# Fitting a minibinder to the phosphoenolpyruvate synthase regulatory protein

How does a small helical protein hold a surface where greasy side chains lie right beside charged ones? It has to cover the former without stranding the latter. That is our problem on the phosphoenolpyruvate synthase regulatory protein from Pseudomonadota, which we approach with a 64-residue minibinder. Every structure and every effect on binding here is computed, not measured.

Here is the target: MEKELNTEAVAAEQGHHSIGNTKRYDARMEAVNFSLNHDDGVSDKNLQEADVILMGVSRSGKTPTCLYLALQYGIRAANYPLIPDDLESTDLPRMVKPYKDKLFGLTIQPERLQAIRQERRPNSAYARIDTCRSEVADAQSMFRRHGIPFANTTDKSVEELAVHILQACKLKRRF

And here is the starting binder: SNERFFRLFYRLFRKLDHASDDFKEELKRRIELYRRRGATEAELFELLDEIREFIVKNIFRFYF

Computed backbone of the complex, before any changes:
């Protein structure tokens, strides 16, 4: 009885779920794979296939937000880290300029950013409060100048942040 | 194929470097079990759901 029940349950579950779950499974895995391929901002390959491109300074919450969007909604989210060279100007970085309609900015309170960076690299210029304040201010100036929607990550859950991104970028669940 | 999932899982797993040792060891144990005996798509889907829930609970503990 137990052997037959387990065998039939497994077979029925696989047969019944494979059509619908396979499509959802593939869409979810594709989104996660896409986001992992674009997590570090190194490549512009297939960037036009992104549903959204998250911009922000190092430690502003981009990576977990991109992964959450992929895991929860099947959204192809790319990560573009704003590095010091990008922040010398309020012009959009060349790599993302063609995709202005897909950009969403992440900002964070400089004091929170400093605390996170200090834990990672203690006593570095990267973790100085004046560095954090300057980077956050420059990034926000870029977002405002170009009409890029943005949200503060300091006290938002990733779930709340994702809803803001979906609304601002007019995105829907893909699975 | 399950092999496509396992490659994806290990890439995701490397992003969980701030997770507790217990959480990471449990995920490793389950993946090793799934590799030995196989897994249904539902079991693999649940594993992704657990990673999502981990991100929800730990967003500000990530060094990202």
């Amino acid at each position: 009885m137990e052997k037959e029940l387990n065998t039939e349950a497994v077979a029925a579950e696989q047969g019944h779920h494979s059509i619908g779950n396979t499509k959802r499974y593939d869409a979810r895995m594709e989104a996660v794979n896409f986001s992992l391929n674009h997590d570090d901002g190194v490549s512009d390959k297939n960037l036009q296939e992104a549903d959204v491109i998250l911009m922000g300074v190092s430690r502003s919450g981009k990576t977990p937000t991109c992964l959450y969007l992929a895991l929860q909604y099947g959204i192809r989210a790319a990560n573009y880290p704003l590095i010091p060279d990008d922040l010398e100007s309020t012009d959009l970085p060349r790599m993302v300029k063609p995709y202005k309609d897909k950009l969403f900015g992440l900002t964070i309170q400089p004091e929170r950013l400093q605390a996170i960076r200090q834990e990672r690299r203690p006593n570095s210029a990267y973790a100085r409060i004046d560095t954090c304040r300057s980077e956050v201010a420059d990034a926000q100036s870029m977002f405002r100048r170009h009409g890029i929607p943005f949200a503060n990550t300091t006290d938002k859950s990733v779930e709340e942040l994702a809803v803001h991104i979906l609304q601002a970028c007019k995105l829907k669940r893909r699975f | 194929s399950n092999e496509r999932f396992f490659r994806l899982f290990y890439r995701l797993f490397r992003k969980l470097d701030h997770a507790s040792d217990d959480f990471k060891e449990e995920l490793k144990r389950r993946i090793e079990l799934y590799r030995r005996r196989g897994a249904t798509e539902a079991e693999l889907f649940e594993l992704l759901d657990e990673i999502r829930e981990f991100i929800v609970k730990n967003i500000f503990r990530f060094y990202f």

The binder meets the target mainly through its first and third helices. Each round makes one mutation in the best design so far and compares the two.

## The end of the third helix

We begin with alanine in place of the binder's Tyr63, which makes a hydrogen bond involving the backbone with the target's Arg59. After this mutation, the binder likely binds as before. Alanine only grazes the target's Arg59 and Arg120, while the binder's Phe60 picks up the target's Ile108, which may compensate. We keep the tyrosine.

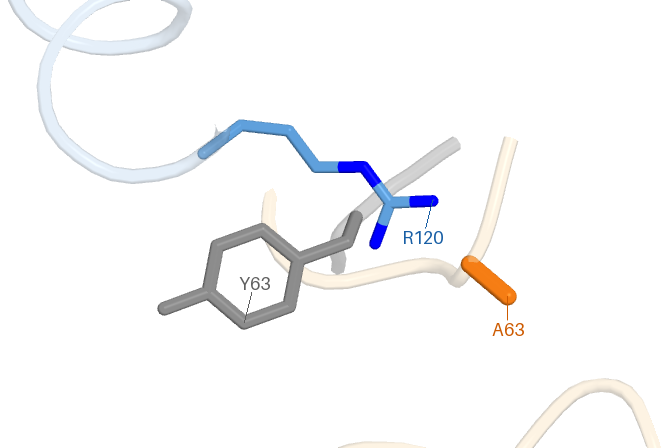
Alanine in place of Tyr63 near the target's Arg120, with the old binder laid onto the new pose, the old side chain gray, the new one orange and target residues blue. Dashes in these pictures mark polar contacts in a single prediction; the text goes by what most predictions agree on, which may be fewer bonds.

## Along the two contact helices

Next comes glutamine in place of Arg11, a first-helix residue that hydrogen-bonds to the target's Asn33 and Asn37 and lies against its Leu36. With glutamine, the predicted hold on the target loosens sharply. Both hydrogen bonds go, and Leu36 is only brushed. Glutamine can donate hydrogen bonds, but it probably lacks the reach, so arginine stays.

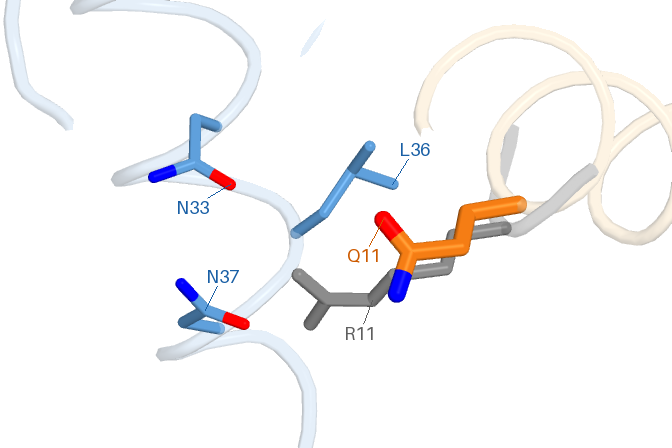
Glutamine in place of Arg11, with the target's Asn33, Leu36 and Asn37.

On the third helix, we try glutamate in place of Asp49, which forms a salt bridge with the target's Arg28. From what the model says, this likely diminishes binding greatly. The bridge survives, and the binder's Lys15 even gains one with the target's Asp40. But the binder's Phe45 loses its backbone hydrogen bond to Arg28, and its Leu8 and Leu44 lose the target's Asn33 and Tyr25, respectively. One extra methylene seems enough to disturb the surrounding fit. We keep aspartate.

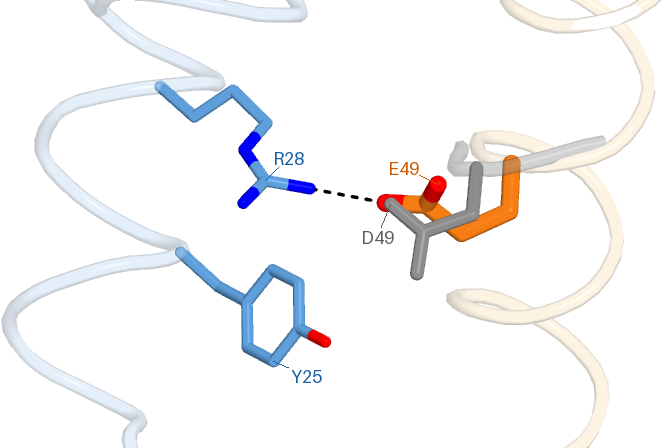
Glutamate in place of Asp49, with the target's Tyr25 and Arg28.

Further along that helix, we put leucine in place of Val56, which nestles against the target's Tyr68, Val158 and Glu159. This variant's engagement with the target likely fades a great deal. The model cannot place it with confidence, so we have no new contacts to read. Leucine may simply be too long for the space, and valine remains.

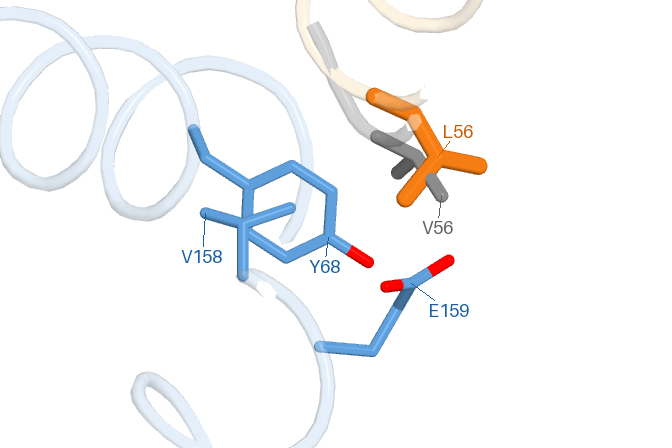
Leucine in place of Val56, with the target's Tyr68, Val158 and Glu159.

Now take methionine in place of Arg4, which pairs with the target's Asp26 and rests on its Met29 from the start of the first helix. Predicted binding, given this mutation, drops steeply. Methionine finds no lasting contact. The binder's Leu44 also leaves the target's Tyr25, and its Phe45 loses both packing and the backbone hydrogen bond with the target's Arg28. The damage apparently spreads beyond the mutated position, and we keep arginine.

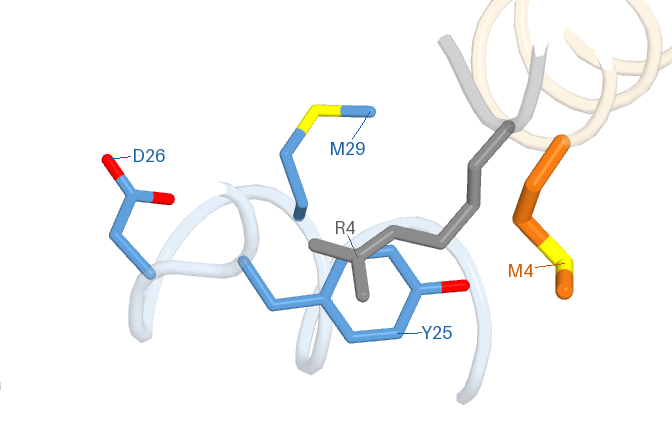
Methionine in place of Arg4, with the target's Tyr25, Asp26 and Met29.

We return to the partner of the target's Arg28, with glutamine in place of Asp49. After this mutation, the binder likely binds much more loosely. The neutral amide makes no stable contact, and the binder's Phe45 again loses its backbone hydrogen bond. Taken with glutamate, this suggests that the position needs both a negative charge and a short side chain. Aspartate stays.

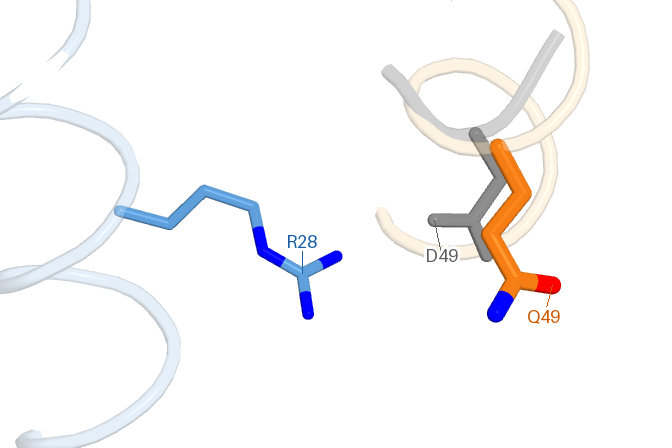
Glutamine in place of Asp49, with the target's Arg28.

What about tryptophan in place of Arg4, the residue touching the target's Asp26 and Met29? With tryptophan, the modelled hold loosens, though less than with methionine. The ring lies on Met29, which the binder's Leu48 now touches too, perhaps softening the loss. But the salt bridge is gone, as is Phe45's backbone hydrogen bond. We leave this mutation behind.

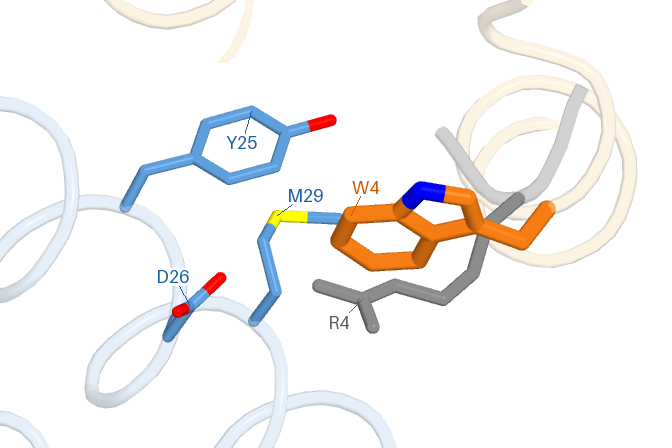
Tryptophan in place of Arg4, with the target's Tyr25, Asp26 and Met29.

Near the end of the third helix, we put leucine in place of Phe60, whose ring leans on the target's Thr153. From what the model says, leucine likely diminishes binding. It gives up Thr153 and only skims the target's Arg112, so in this pose it may be too small to replace the ring's packing. Phenylalanine stays.

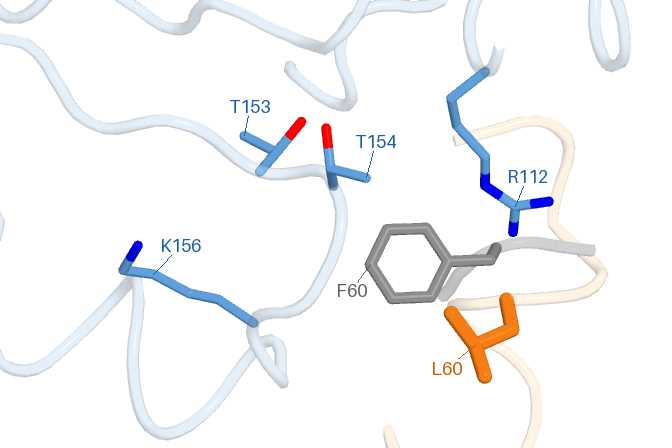
Leucine in place of Phe60, with the target's Arg112, Thr153, Thr154 and Lys156.

Now we try threonine in place of Arg4, again beside the target's Asp26 and Met29. This variant's engagement likely remains steady. Threonine has no lasting contact with the target, so the salt bridge appears dispensable. Unlike methionine and tryptophan, it leaves the binder's other contacts intact. Perhaps large hydrophobic groups here unsettle the neighbouring packing, while a small polar one does not. With no gain, we retain arginine.

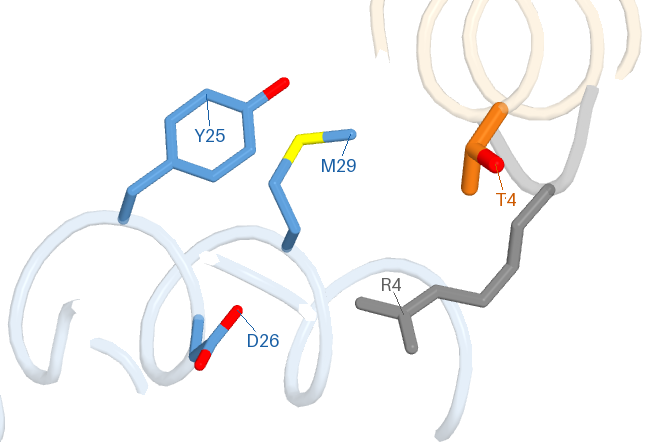
Threonine in place of Arg4, with the target's Tyr25, Asp26 and Met29.

Then comes isoleucine in place of Arg11, which spans the target's Asn33, Leu36 and Asn37. Binding, given isoleucine, is predicted to drop heavily. No reliable pose emerges, so we can only reason from chemistry. Isoleucine might suit Leu36, but it offers the asparagines no hydrogen bonds. Arginine seems to serve both needs, with its long stem and polar tip, and we keep it.

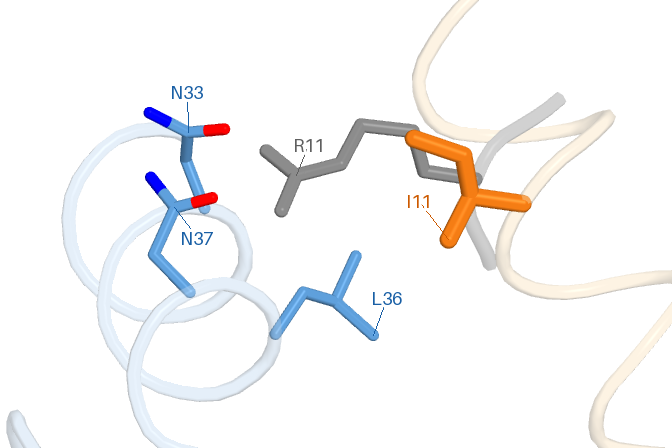
Isoleucine in place of Arg11, with the target's Asn33, Leu36 and Asn37.

## Around the target's Tyr25 and Arg28

Here we put methionine in place of the binder's Phe45, which sits against the target's Tyr25 and Arg28 and makes that backbone hydrogen bond to Arg28. After this mutation, the binder likely binds much tighter. Methionine preserves all of this and adds the target's Arg24 and Phe175. A flexible chain can plausibly settle where a rigid ring cannot.

Contacts shift elsewhere, too. The binder's Leu8 gains the target's Leu36, and its Tyr63 gains the target's Gly61 and Ile116. Meanwhile, the binder's Leu12 and Ile55 lose the target's Val32 and Pro64, respectively. This variant becomes the best design so far, and we carry Met45 forward.

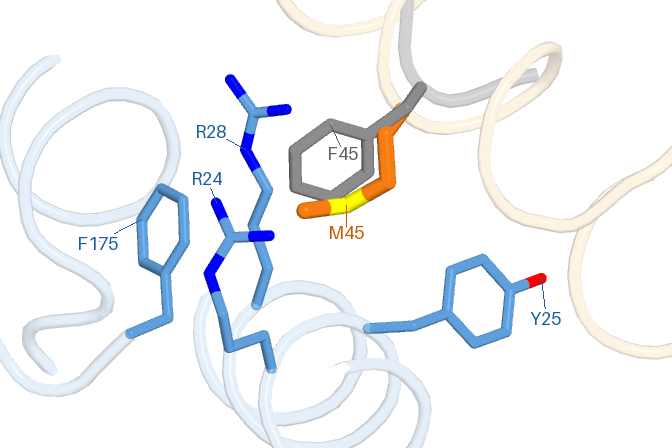
Methionine in place of Phe45, with the target's Arg24, Tyr25, Arg28 and Phe175.

## The binder's C-terminal stretch

On this background, we try glutamine in place of Phe60, which now has no lasting contact with the target. With glutamine, the predicted hold is essentially unchanged. The new residue makes a hydrogen bond involving the backbone with the target's Arg112, and the binder's Phe64 gains the target's Gly61. However, the binder's Phe62 leaves the target's Pro64, and its Tyr63 leaves Gly61 and Ile116. These changes may cancel, and unlike leucine earlier, glutamine replaces a ring that was already idle. We keep phenylalanine.

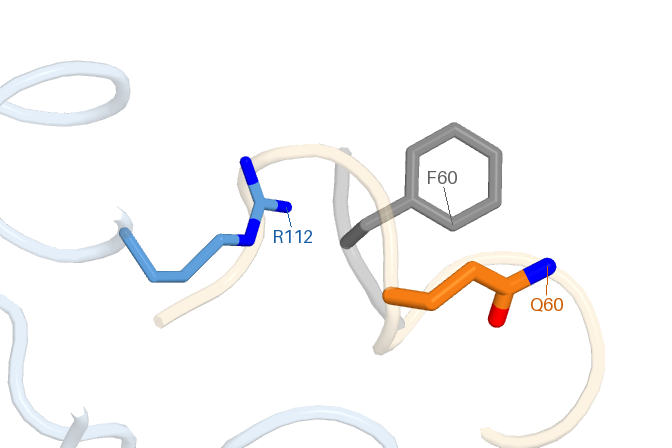
Glutamine in place of Phe60, with the target's Arg112.

Two positions on, we put leucine in place of Phe62, which rests on the target's Pro64. From what the model says, this likely enhances binding. Leucine still covers the proline, while the binder's Phe60 gains the target's Thr154 and its Phe64 gains a backbone hydrogen bond with the target's Arg59. The smaller side chain may let this end settle closer. Leu62 joins Met45 in the best design so far.

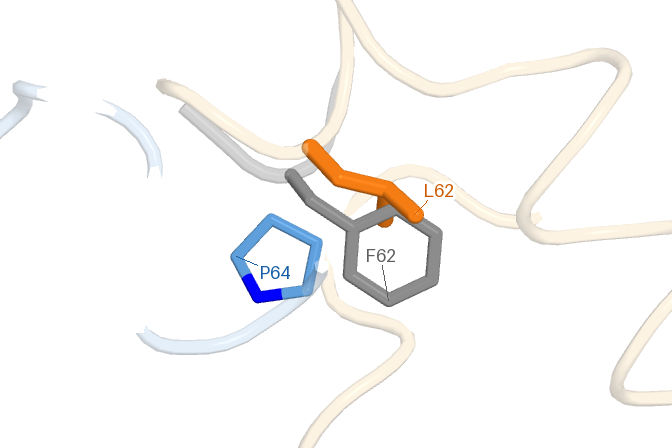
Leucine in place of Phe62, with the target's Pro64.

## Packing along the helical face

Back on the first helix, we try valine in place of Leu12, which now touches the target's Leu67. This variant's engagement likely fades. Valine loses Leu67 and only brushes the target's Val32 and Leu36, and the binder's Met45 slips off the target's Phe175. The shorter side chain probably leaves a gap, so leucine stays.

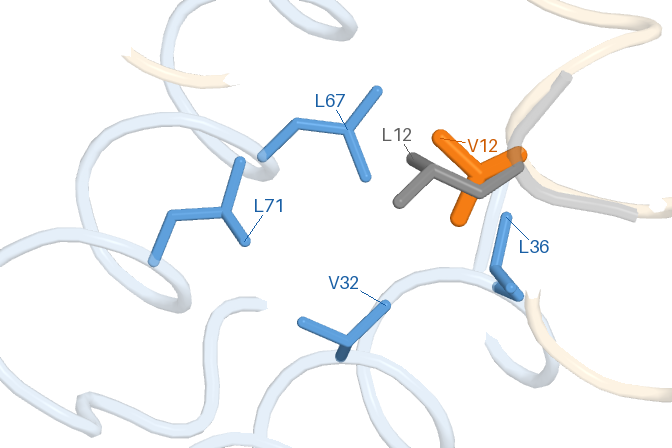
Valine in place of Leu12, with the target's Val32, Leu36, Leu67 and Leu71.

Consider threonine in place of Arg52. This third-helix arginine lies along the target's Tyr68, Leu71 and Gln72 and hydrogen-bonds to Gln72, but it also sits near the like charge of the target's Arg28. Predicted binding, given threonine, drops. Tyr68 and Leu71 remain in contact, but Gln72 is lost. The binder's Phe60 also leaves the target's Thr154 and Asp155, and its Leu62 leaves Pro64. Arginine's contacts seem to outweigh any repulsion, and we keep it.

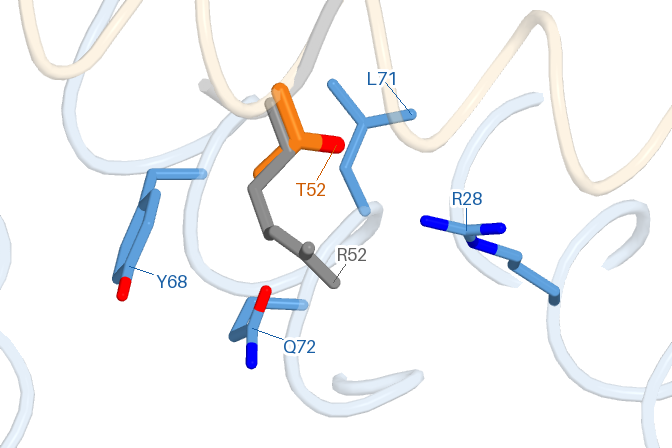
Threonine in place of Arg52, with the target's Arg28, Tyr68, Leu71 and Gln72.

Now we put leucine in place of Phe5, a first-helix ring resting on the target's Met29. After this mutation, the binder likely binds far more loosely. Leucine hardly reaches the target's Tyr25 or Met29, and the binder's Arg4 loses Met29 as well. A broad aromatic face probably covers this methionine better, so phenylalanine remains.

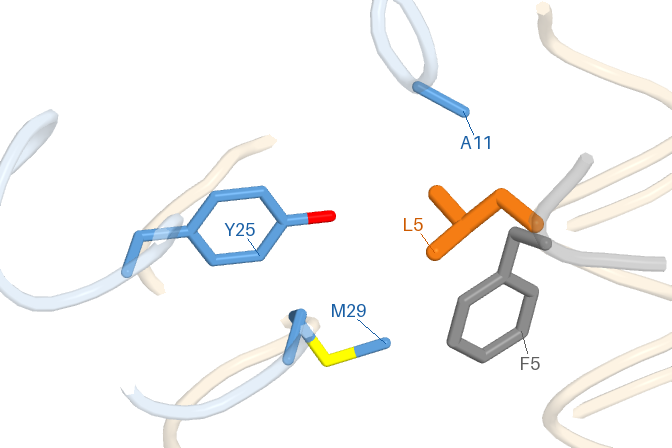
Leucine in place of Phe5, with the target's Ala11, Tyr25 and Met29.

## What this target asks of a binder

The best design overall has methionine in place of Phe45 and leucine in place of Phe62. It is predicted to bind far better than the starting binder, and its interface is modelled with confidence.

Here is its sequence: SNERFFRLFYRLFRKLDHASDDFKEELKRRIELYRRRGATEAELMELLDEIREFIVKNIFRLYF

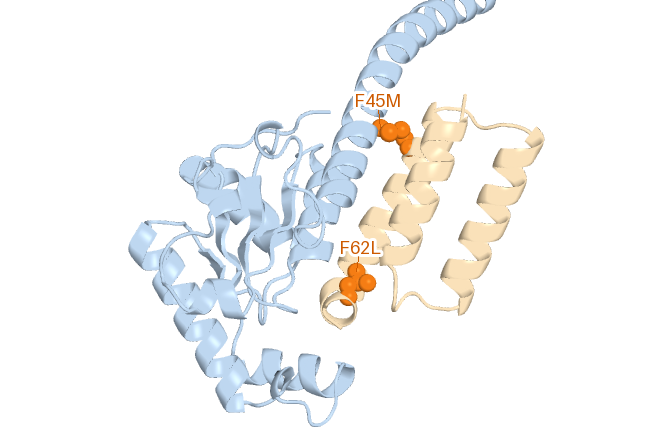
The final complex, with the target pale blue, the binder pale orange and the changed side chains, Met45 and Leu62, as orange spheres.

On the binder's first helix, the predictions favor aromatic Phe5 over the target's Met29, Leu12 reaching its Leu67, and long, polar Arg11 spanning its Asn33, Leu36 and Asn37.

On the third helix, they favor flexible Met45 among the target's Arg24, Tyr25, Arg28 and Phe175, with short, acidic Asp49 facing Arg28. They also favor Arg52 reaching the target's Gln72, compact Val56 against its Tyr68 and Val158, and Leu62 on its Pro64.

There is some latitude, since the binder's position 4 tolerates threonine, position 60 glutamine and position 63 alanine in the backgrounds tried. The predictions argue against large hydrophobic residues at position 4, leucine at 60 when the ring there is engaged, longer side chains at 49 or 56, and smaller ones at 5, 11, 12 or 52. Above all, they favor side chains that fit without costing their neighbours' contacts.